Improving a minibinder against Down syndrome critical region protein 3

The starting design is a 69-residue minibinder that rests three helices against strands and loops of its target, Down syndrome critical region protein 3 from Rotaria. Every structure and change in binding described here is predicted, and none is measured.

Target: MRKLLESTHKIDVPKFKISGNLDSLCCSITKPFSGELIVEESELPIKSIEVQLLRVETCGCAEGFSRDSTEIQNIQIGDGNVVRKIAIPILMLFPRTFTCPTLLTVNFKIEFELSIVLVFEDDRMVSENFPIKLTRY

Starting design: MRYFDDKKYQEALLEFLKLYGIGENSPIGKYFEYDDENDIVYVEEGNEEFFESFLESLEEFYEEYIKDR

Predicted complex (target, then binder):
């Protein structure tokens, strides 16, 4: 287990600490993404934990640099008063329609990130993004 | 001249755009125009750098995804 995100470097959020393990950041699109996380500490109850797959498209050409981020998958792994100190499993199937391999060229890129999103009881939200590489095999 | 302005590219191009989820107004998608009279998707003259880069990816996609299908 390692620290995934915490309140120490974030502004206007409850104090919290999340640990966990993301099994691999280089993932085949034909297999589920897996891991786990633990709410170690939280000043307020956490009412929701979500894992999102973000598709990030960038293009740097004559008109300049342009970037767009789109959520293509969202799973909820914690719902209501999330229990502390217990491992919460992460299991996410990649959507077939919009999941492609990571594409890196000189002028444009299609990249992917996992976003772990916490929603506290008072509706404040925090997130942390983890770059991942998707392969076809 | 317009790039990809040829019926031979259209199937591979449209499959690429669909599979990679490239939308009309996205950073990549905005380089493509639609000719509704000929029902083709193309890249305008002046976008040679984008065209050359994209063509390389499209050829790799064709070899991997379409050629043996």
């Amino acid at each position: 287990m390692r620290k995934l995100l915490e309140s120490t470097h974030k502004i206007d959020v409850p104090k919290f600490k999340i640990s966990g393990n993301l099994d691999s950041l280089c993932c085949s699109i034909t297999k589920p993404f897996s891991g786990e996380l633990i709410v170690e500490e939280s000043e307020l109850p956490i009412k929701s934990i979500e894992v999102q797959l973000l598709r990030v498209e960038t293009c740097g050409c004559a008109e300049g640099f342009s970037r767009d981020s789109t959520e293509i998958q969202n799973i909820q792994i914690g719902d209501g008063n999330v229990v502390r100190k217990i491992a919460i499993p992460i299991l996410m199937l990649f959507p077939r329609t919009f999941t492609c391999p990571t594409l890196l060229t000189v002028n444009f890129k299609i990249e992917f990130e996992l976003s772990i999103v916490l929603v506290f009881e008072d509706d404040r939200m925090v997130s942390e993004n983890f770059p991942i590489k998707l392969t076809r095999y | 001249m317009r790039y990809f302005d040829d019926k031979k590219y259209q199937e591979a191009l449209l499959e690429f755009l669909k599979l990679y989820g490239i939308g009309e107004n996205s950073p990549i998608g905005k380089y493509f125009e639609y000719d509704d009279e000929n029902d083709i998707v193309y890249v305008e003259e002046g976008n040679e750098e984008f065209f050359e880069s994209f063509l390389e990816s499209l050829e790799e996609f064709y070899e991997e995804y379409i050629k043996d299908r």

Binder helix 1 sets Phe16 and Tyr20 against target Leu103. Ile22, in the next loop, and Ile28, in helix 2, cover target Ile110, while helix 3 gathers Phe50, Ser53 and Phe54 around target Phe108. Below, residues belong to the binder unless marked as the target's.

1. Problem: Tyr20 hydrogen-bonds through its backbone to target Arg55 and lies against target Cys100, Pro101, Leu103 and Ile110; Glu49 grazes target Asn107. What does Y20H+E49Y do? Solution: Predicted binding is far weaker, with no reliable placement of the binder. Histidine may be too small and polar for this hydrophobic patch, though neither mutation is tested alone.

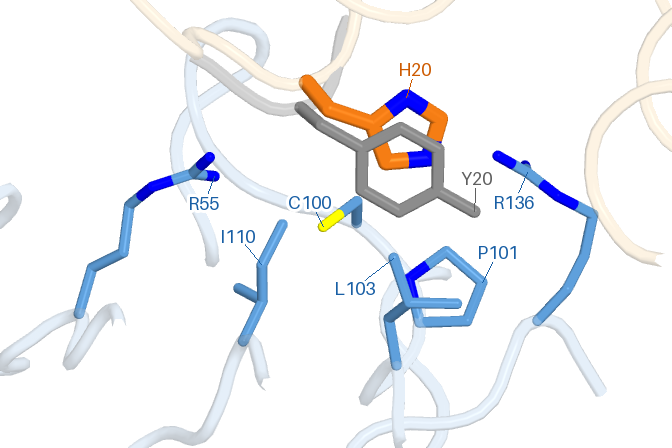
Y20H near target Arg55, Pro101 and Leu103, with the old side chain gray, the new one orange and target residues blue. These views use one predicted model apiece and draw its polar contacts as dashes; the text follows the consensus of the predictions, so the two can differ.

2. Problem: Phe16 meets target Leu103, Lys30 skims target Glu63 and Ser66, Phe50 covers target Cys59 and Phe108, and Ser53 hydrogen-bonds to target Asn107. How does F16M+K30D+F50K+S53A fare? Solution: This variant is predicted to bind much worse, and its position is uncertain. Burying a lysine and removing the serine hydroxyl are plausible costs.

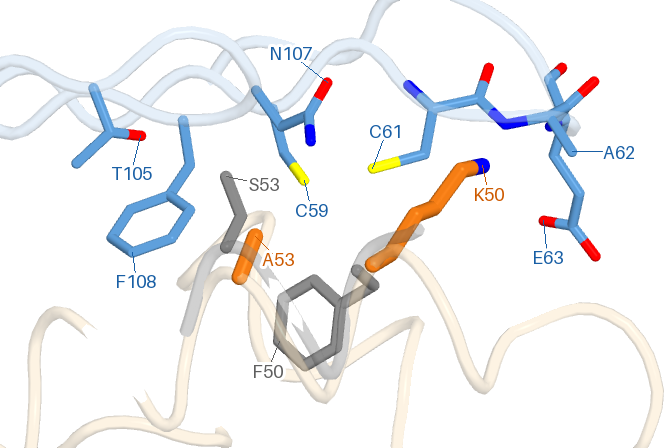
F50K+S53A overlaid on the earlier pose, near target Cys59, Asn107 and Phe108.

3. Problem: Leu19 brushes the target loop around Phe98, Ser26 hydrogen-bonds to target Glu57, Pro27 lies across target Glu57, Cys59 and Ser66 to Asp68, and Ser57 grazes target Leu103. What follows from L19E+S26T+P27E+S57V? Solution: Predicted binding is stronger, making this the best design so far. Thr26 loses the hydrogen bond, but Glu27 bonds to target Ser66 and, through its backbone, to target Glu57. Val57 settles against target Leu103. These gains may outweigh the like charges of Glu27 and target Asp68.

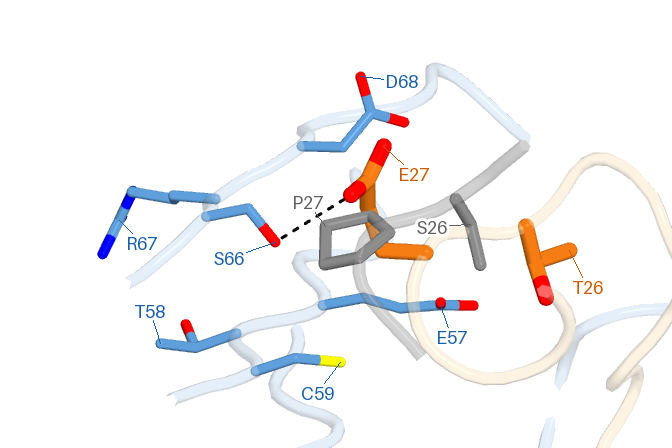
P27E+S26T beside target Glu57, Ser66 and Asp68.

4. Problem: Thr26 skims target Glu57, Ile28 contacts target Glu57, Cys59, Phe108 and Ile110, and Phe50 leans on target Phe108. What about T26H+I28H+F50V? Solution: The variant is expected to be a far weaker binder, and no dependable complex emerges. A polar ring at 28 and a smaller residue at 50 probably disrupt the hydrophobic center.

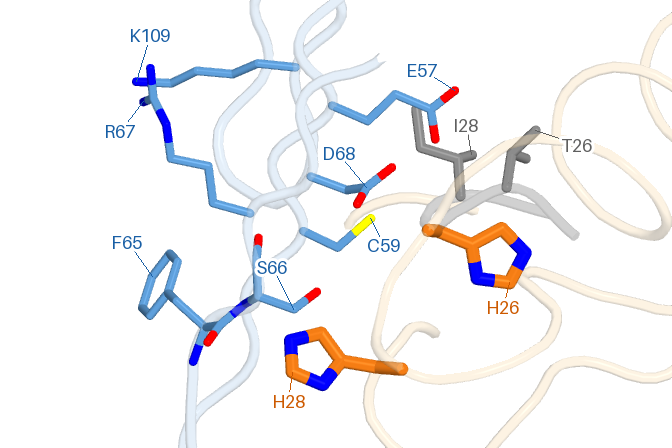
I28H+T26H overlaid on the earlier pose, near target Glu57, Cys59 and Asp68.

5. Problem: Ile22 rests on target Ile110, and Phe50 on target Phe108. How does I22Y+F50L compare? Solution: It is predicted to bind far worse. Tyr22 hydrogen-bonds to target Glu57, and Leu50 meets target Cys59, Gly60 and Asn107. However, the binder shifts, parting Tyr20 from target Leu103 and breaking Gly21's backbone bond to target Arg55. The new contacts apparently cannot repay those losses.

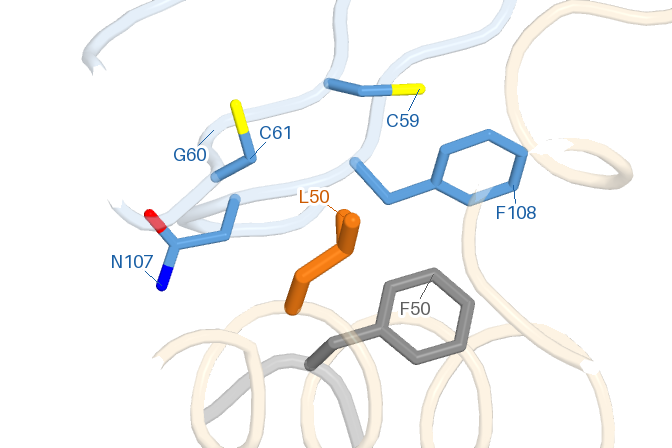
F50L among target Cys59, Gly60, Asn107 and Phe108.

6. Problem: Tyr20 covers the patch around target Pro101, Glu27 bonds to target Ser66, and Ile28 sits against target Phe108 and Ile110. What does Y20E+E27A+I28T do? Solution: It is predicted to destabilize the complex greatly, leaving no trustworthy arrangement. Glutamate and threonine are likely poor partners for these nonpolar surfaces.

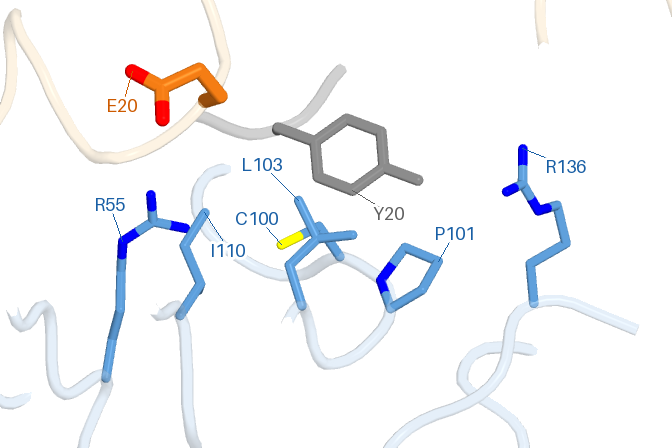
Y20E overlaid on the earlier pose, near target Pro101, Leu103 and Ile110.

7. Problem: Asp6, in a loop, makes no lasting target contact, while Phe54 touches target Phe108. What comes of D6T+F54L? Solution: The variant is predicted to bind better and is carried forward. Leu54 still meets target Phe108, and hydrogen bonds appear from Ser53 to the backbone of target Asn107 and from Tyr65 to target Arg136. The smaller leucine may let helix 3 seat better, although D6T could contribute.

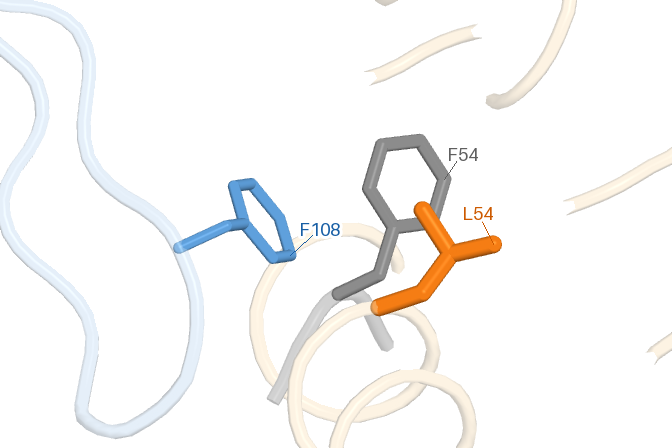
F54L beside target Phe108.

8. Problem: In helix 3, Glu59 and Glu60 have no regular target partner, while Tyr65 hydrogen-bonds to target Arg136. How does E59K+E60K+Y65N fare? Solution: These mutations are predicted to stabilize the complex, and all are kept. None of the new residues consistently touches the target, so the contacts do not explain the gain.

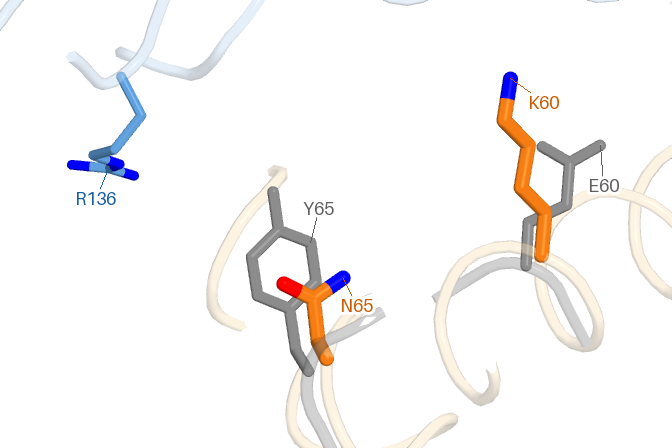
Y65N+E60K with target Arg136.

9. Problem: Phe16 and Tyr20 share target Leu103, and Tyr20 also reaches target Pro101 and Ile110. What happens with F16D+Y20S? Solution: Predicted binding is much weaker, and the binder cannot be placed with confidence. Swapping two rings for short polar side chains presumably uncovers the hydrophobic patch.

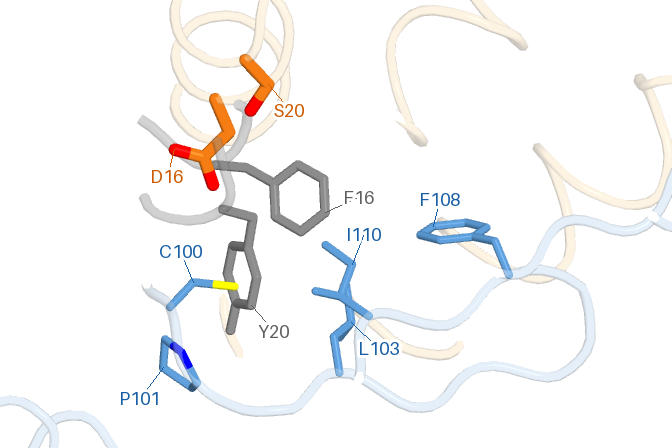
Y20S+F16D overlaid on the earlier pose, near target Pro101, Leu103 and Ile110.

10. Problem: Phe16 touches target Leu103; Ile28, Ser53 and Leu54 surround target Phe108; and Ser53 bonds to target Asn107. What does F16R+I28A+S53E+L54I do? Solution: The result is expected to be a much weaker binder, with no clear docking position. Lost nonpolar bulk and new charges at the interface could both matter.

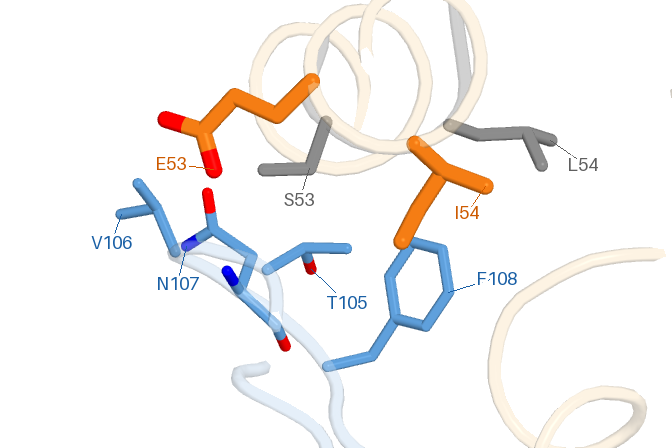
S53E+L54I overlaid on the earlier pose, near target Asn107 and Phe108.

11. Problem: Glu27 bonds to target Glu57 and Ser66 beside the like-charged target Asp68, and loop residue Gly46 grazes target Ala62. How does E27R+G46N compare? Solution: It is predicted to bind worse. Arg27 keeps the backbone bond to target Glu57, but both it and Tyr31 lack the earlier bonds to target Ser66, and Asn46 finds no partner. That hydrogen-bond network may matter more than charge matching.

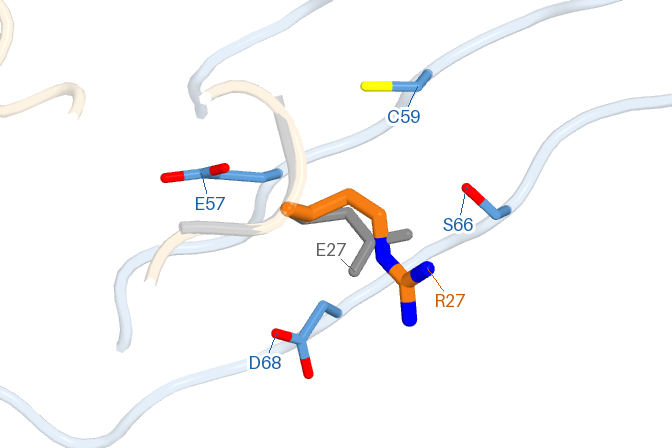
E27R among target Glu57, Cys59, Ser66 and Asp68.

12. Problem: Glu49, in helix 3, hydrogen-bonds to target Asn107, while Glu24, Asp39 and Phe61 make no persistent target contact. What follows from E24K+D39G+E49A+F61Y? Solution: Predicted binding is stronger, and this becomes the best design so far. Ala49 bonds to target Asn107 through its backbone, and Glu19 now meets target Arg136. The other three new residues stay off the interface. Shedding negative charge may help, but no mutation is isolated.

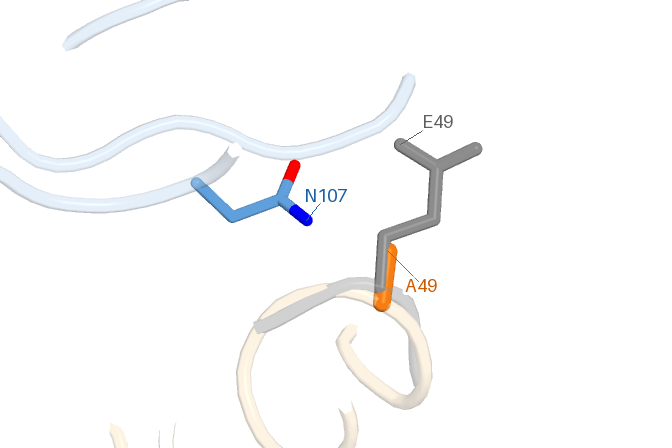
E49A beside target Asn107.

13. Problem: Glu27 and Tyr31 bond to target Ser66, Phe50 covers target Cys59 and Phe108, and Ser53 bonds to target Asn107. What about E27D+Y31L+F50Y+S53T? Solution: The set is predicted to destabilize the complex severely, and its geometry is unresolved. Leucine lacks tyrosine's hydroxyl, and even the three conservative changes may upset a close fit.

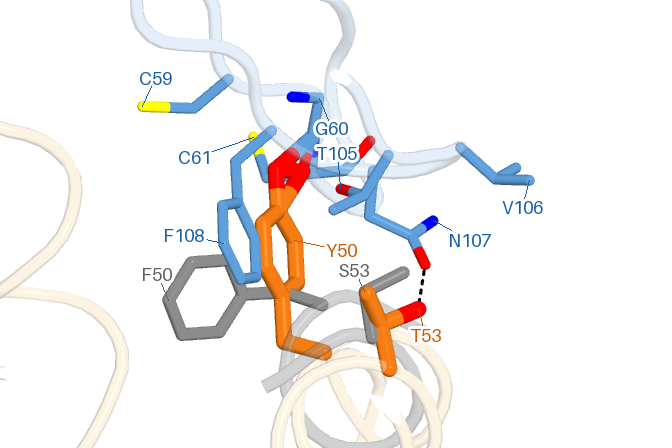
F50Y+S53T near target Cys59, Asn107 and Phe108.

14. Problem: Tyr20 and Ile22 cover target Ile110, Glu27 bonds to target Ser66, and Val57 now only brushes target Thr105 and Phe108. What does Y20N+I22T+E27H+V57N do? Solution: Predicted binding is far weaker, without a credible bound arrangement. Making three largely nonpolar side chains polar probably removes much of the drive to associate.

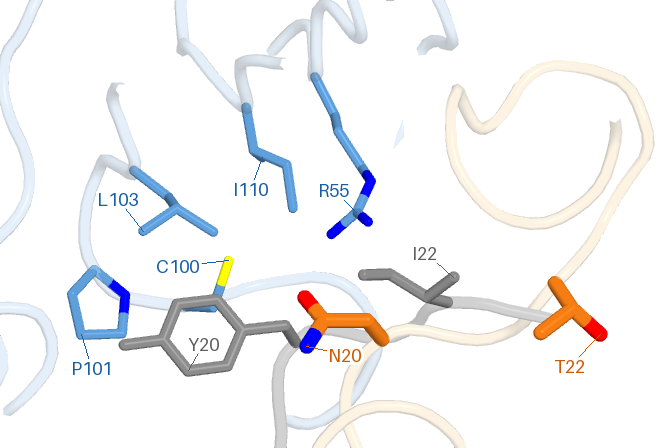
Y20N+I22T overlaid on the earlier pose, near target Arg55, Leu103 and Ile110.

15. Problem: Glu27 bonds to target Glu57 and Ser66, Ala49's backbone bonds to target Asn107, and Phe50 spans target Cys59 and Phe108. How does E27G+A49L+F50Q fare? Solution: The variant is expected to be a weaker binder. Gly27 and Gln50 make backbone bonds to target Asp68 and Gly60 respectively, and Leu49 meets target Cys61 and Ala62. Yet position 50 leaves target Phe108 and Ile22 leaves target Ile110, which seems the greater cost.

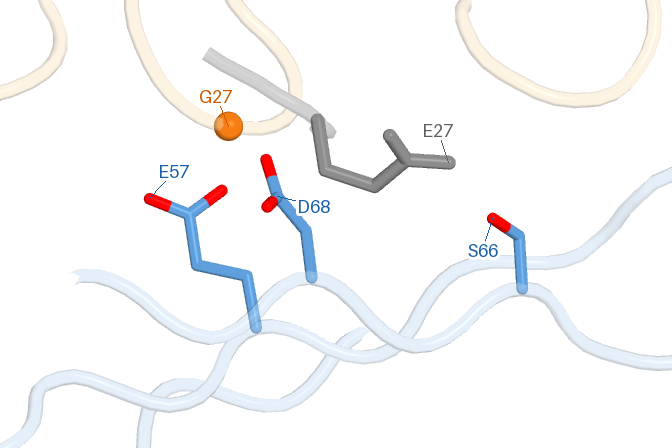
E27G beside target Glu57, Ser66 and Asp68.

16. Problem: Tyr20 lies against target Pro101 and Leu103, Ile22 against target Ile110, and Glu27 bonds to target Ser66. What comes of Y20F+I22G+E27A? Solution: It is predicted to bind much worse, with no settled position. Phenylalanine preserves the ring, so trimming positions 22 and 27 may be responsible, though the missing hydroxyl could also count.

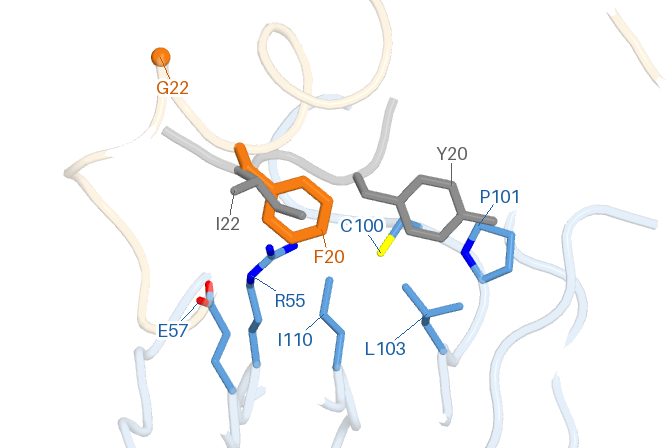
Y20F+I22G overlaid on the earlier pose, near target Pro101, Leu103 and Ile110.

17. Problem: Ile40, in a strand, has no stable target contact, and loop residue Asn47 skims target Cys61. What does I40L+N47Q do? Solution: Predicted binding is weaker. Neither new residue engages the target, and Tyr31 loses its bond to target Ser66, suggesting an indirect effect.

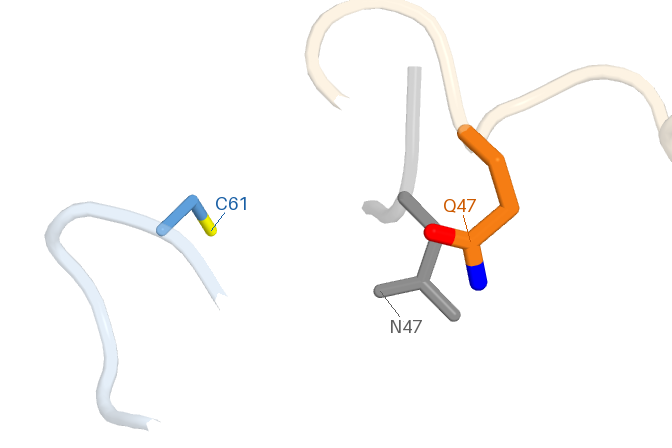
N47Q with target Cys61.

The best design overall is variant 12, which also carries the mutations of variants 3, 7 and 8. It is predicted to bind far better than the start, with a confidently modelled interface.

Final design: MRYFDTKKYQEALLEFLKEYGIGKNTEIGKYFEYDDENGIVYVEEGNEAFFESLLEVLKKYYEENIKDR

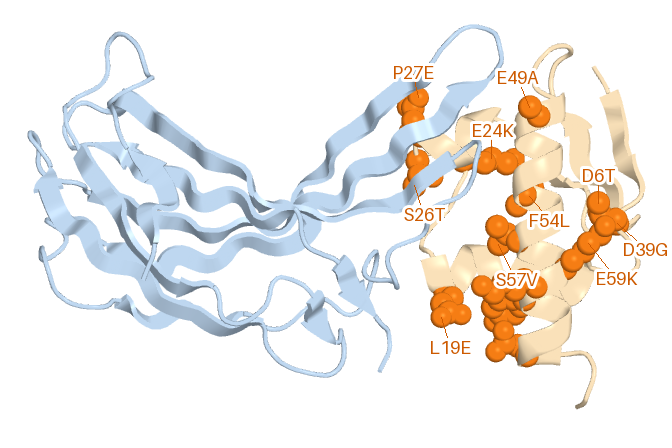
The final complex, with the target pale blue, the binder pale orange and side chains that differ from the start as orange spheres.

For this target, the predictions favor hydrophobic cover over its Leu103, Phe108 and Ile110: aromatic rings at binder positions 16, 20 and 50, isoleucines at 22 and 28, and leucine at 54. Around that center they favor hydrogen bonds from Glu27 and Tyr31 to target Ser66 and from Ser53 to target Asn107, plus a salt bridge from Glu19 to target Arg136. The binder's backbone adds bonds to target Arg55, Glu57 and Asn107.

Because the mutations come in groups, these preferences are inferences. The predictions argue against putting charged, polar or much smaller side chains at the central hydrophobic positions, disturbing the bonds to target Ser66, or trading central packing for new contacts at the rim.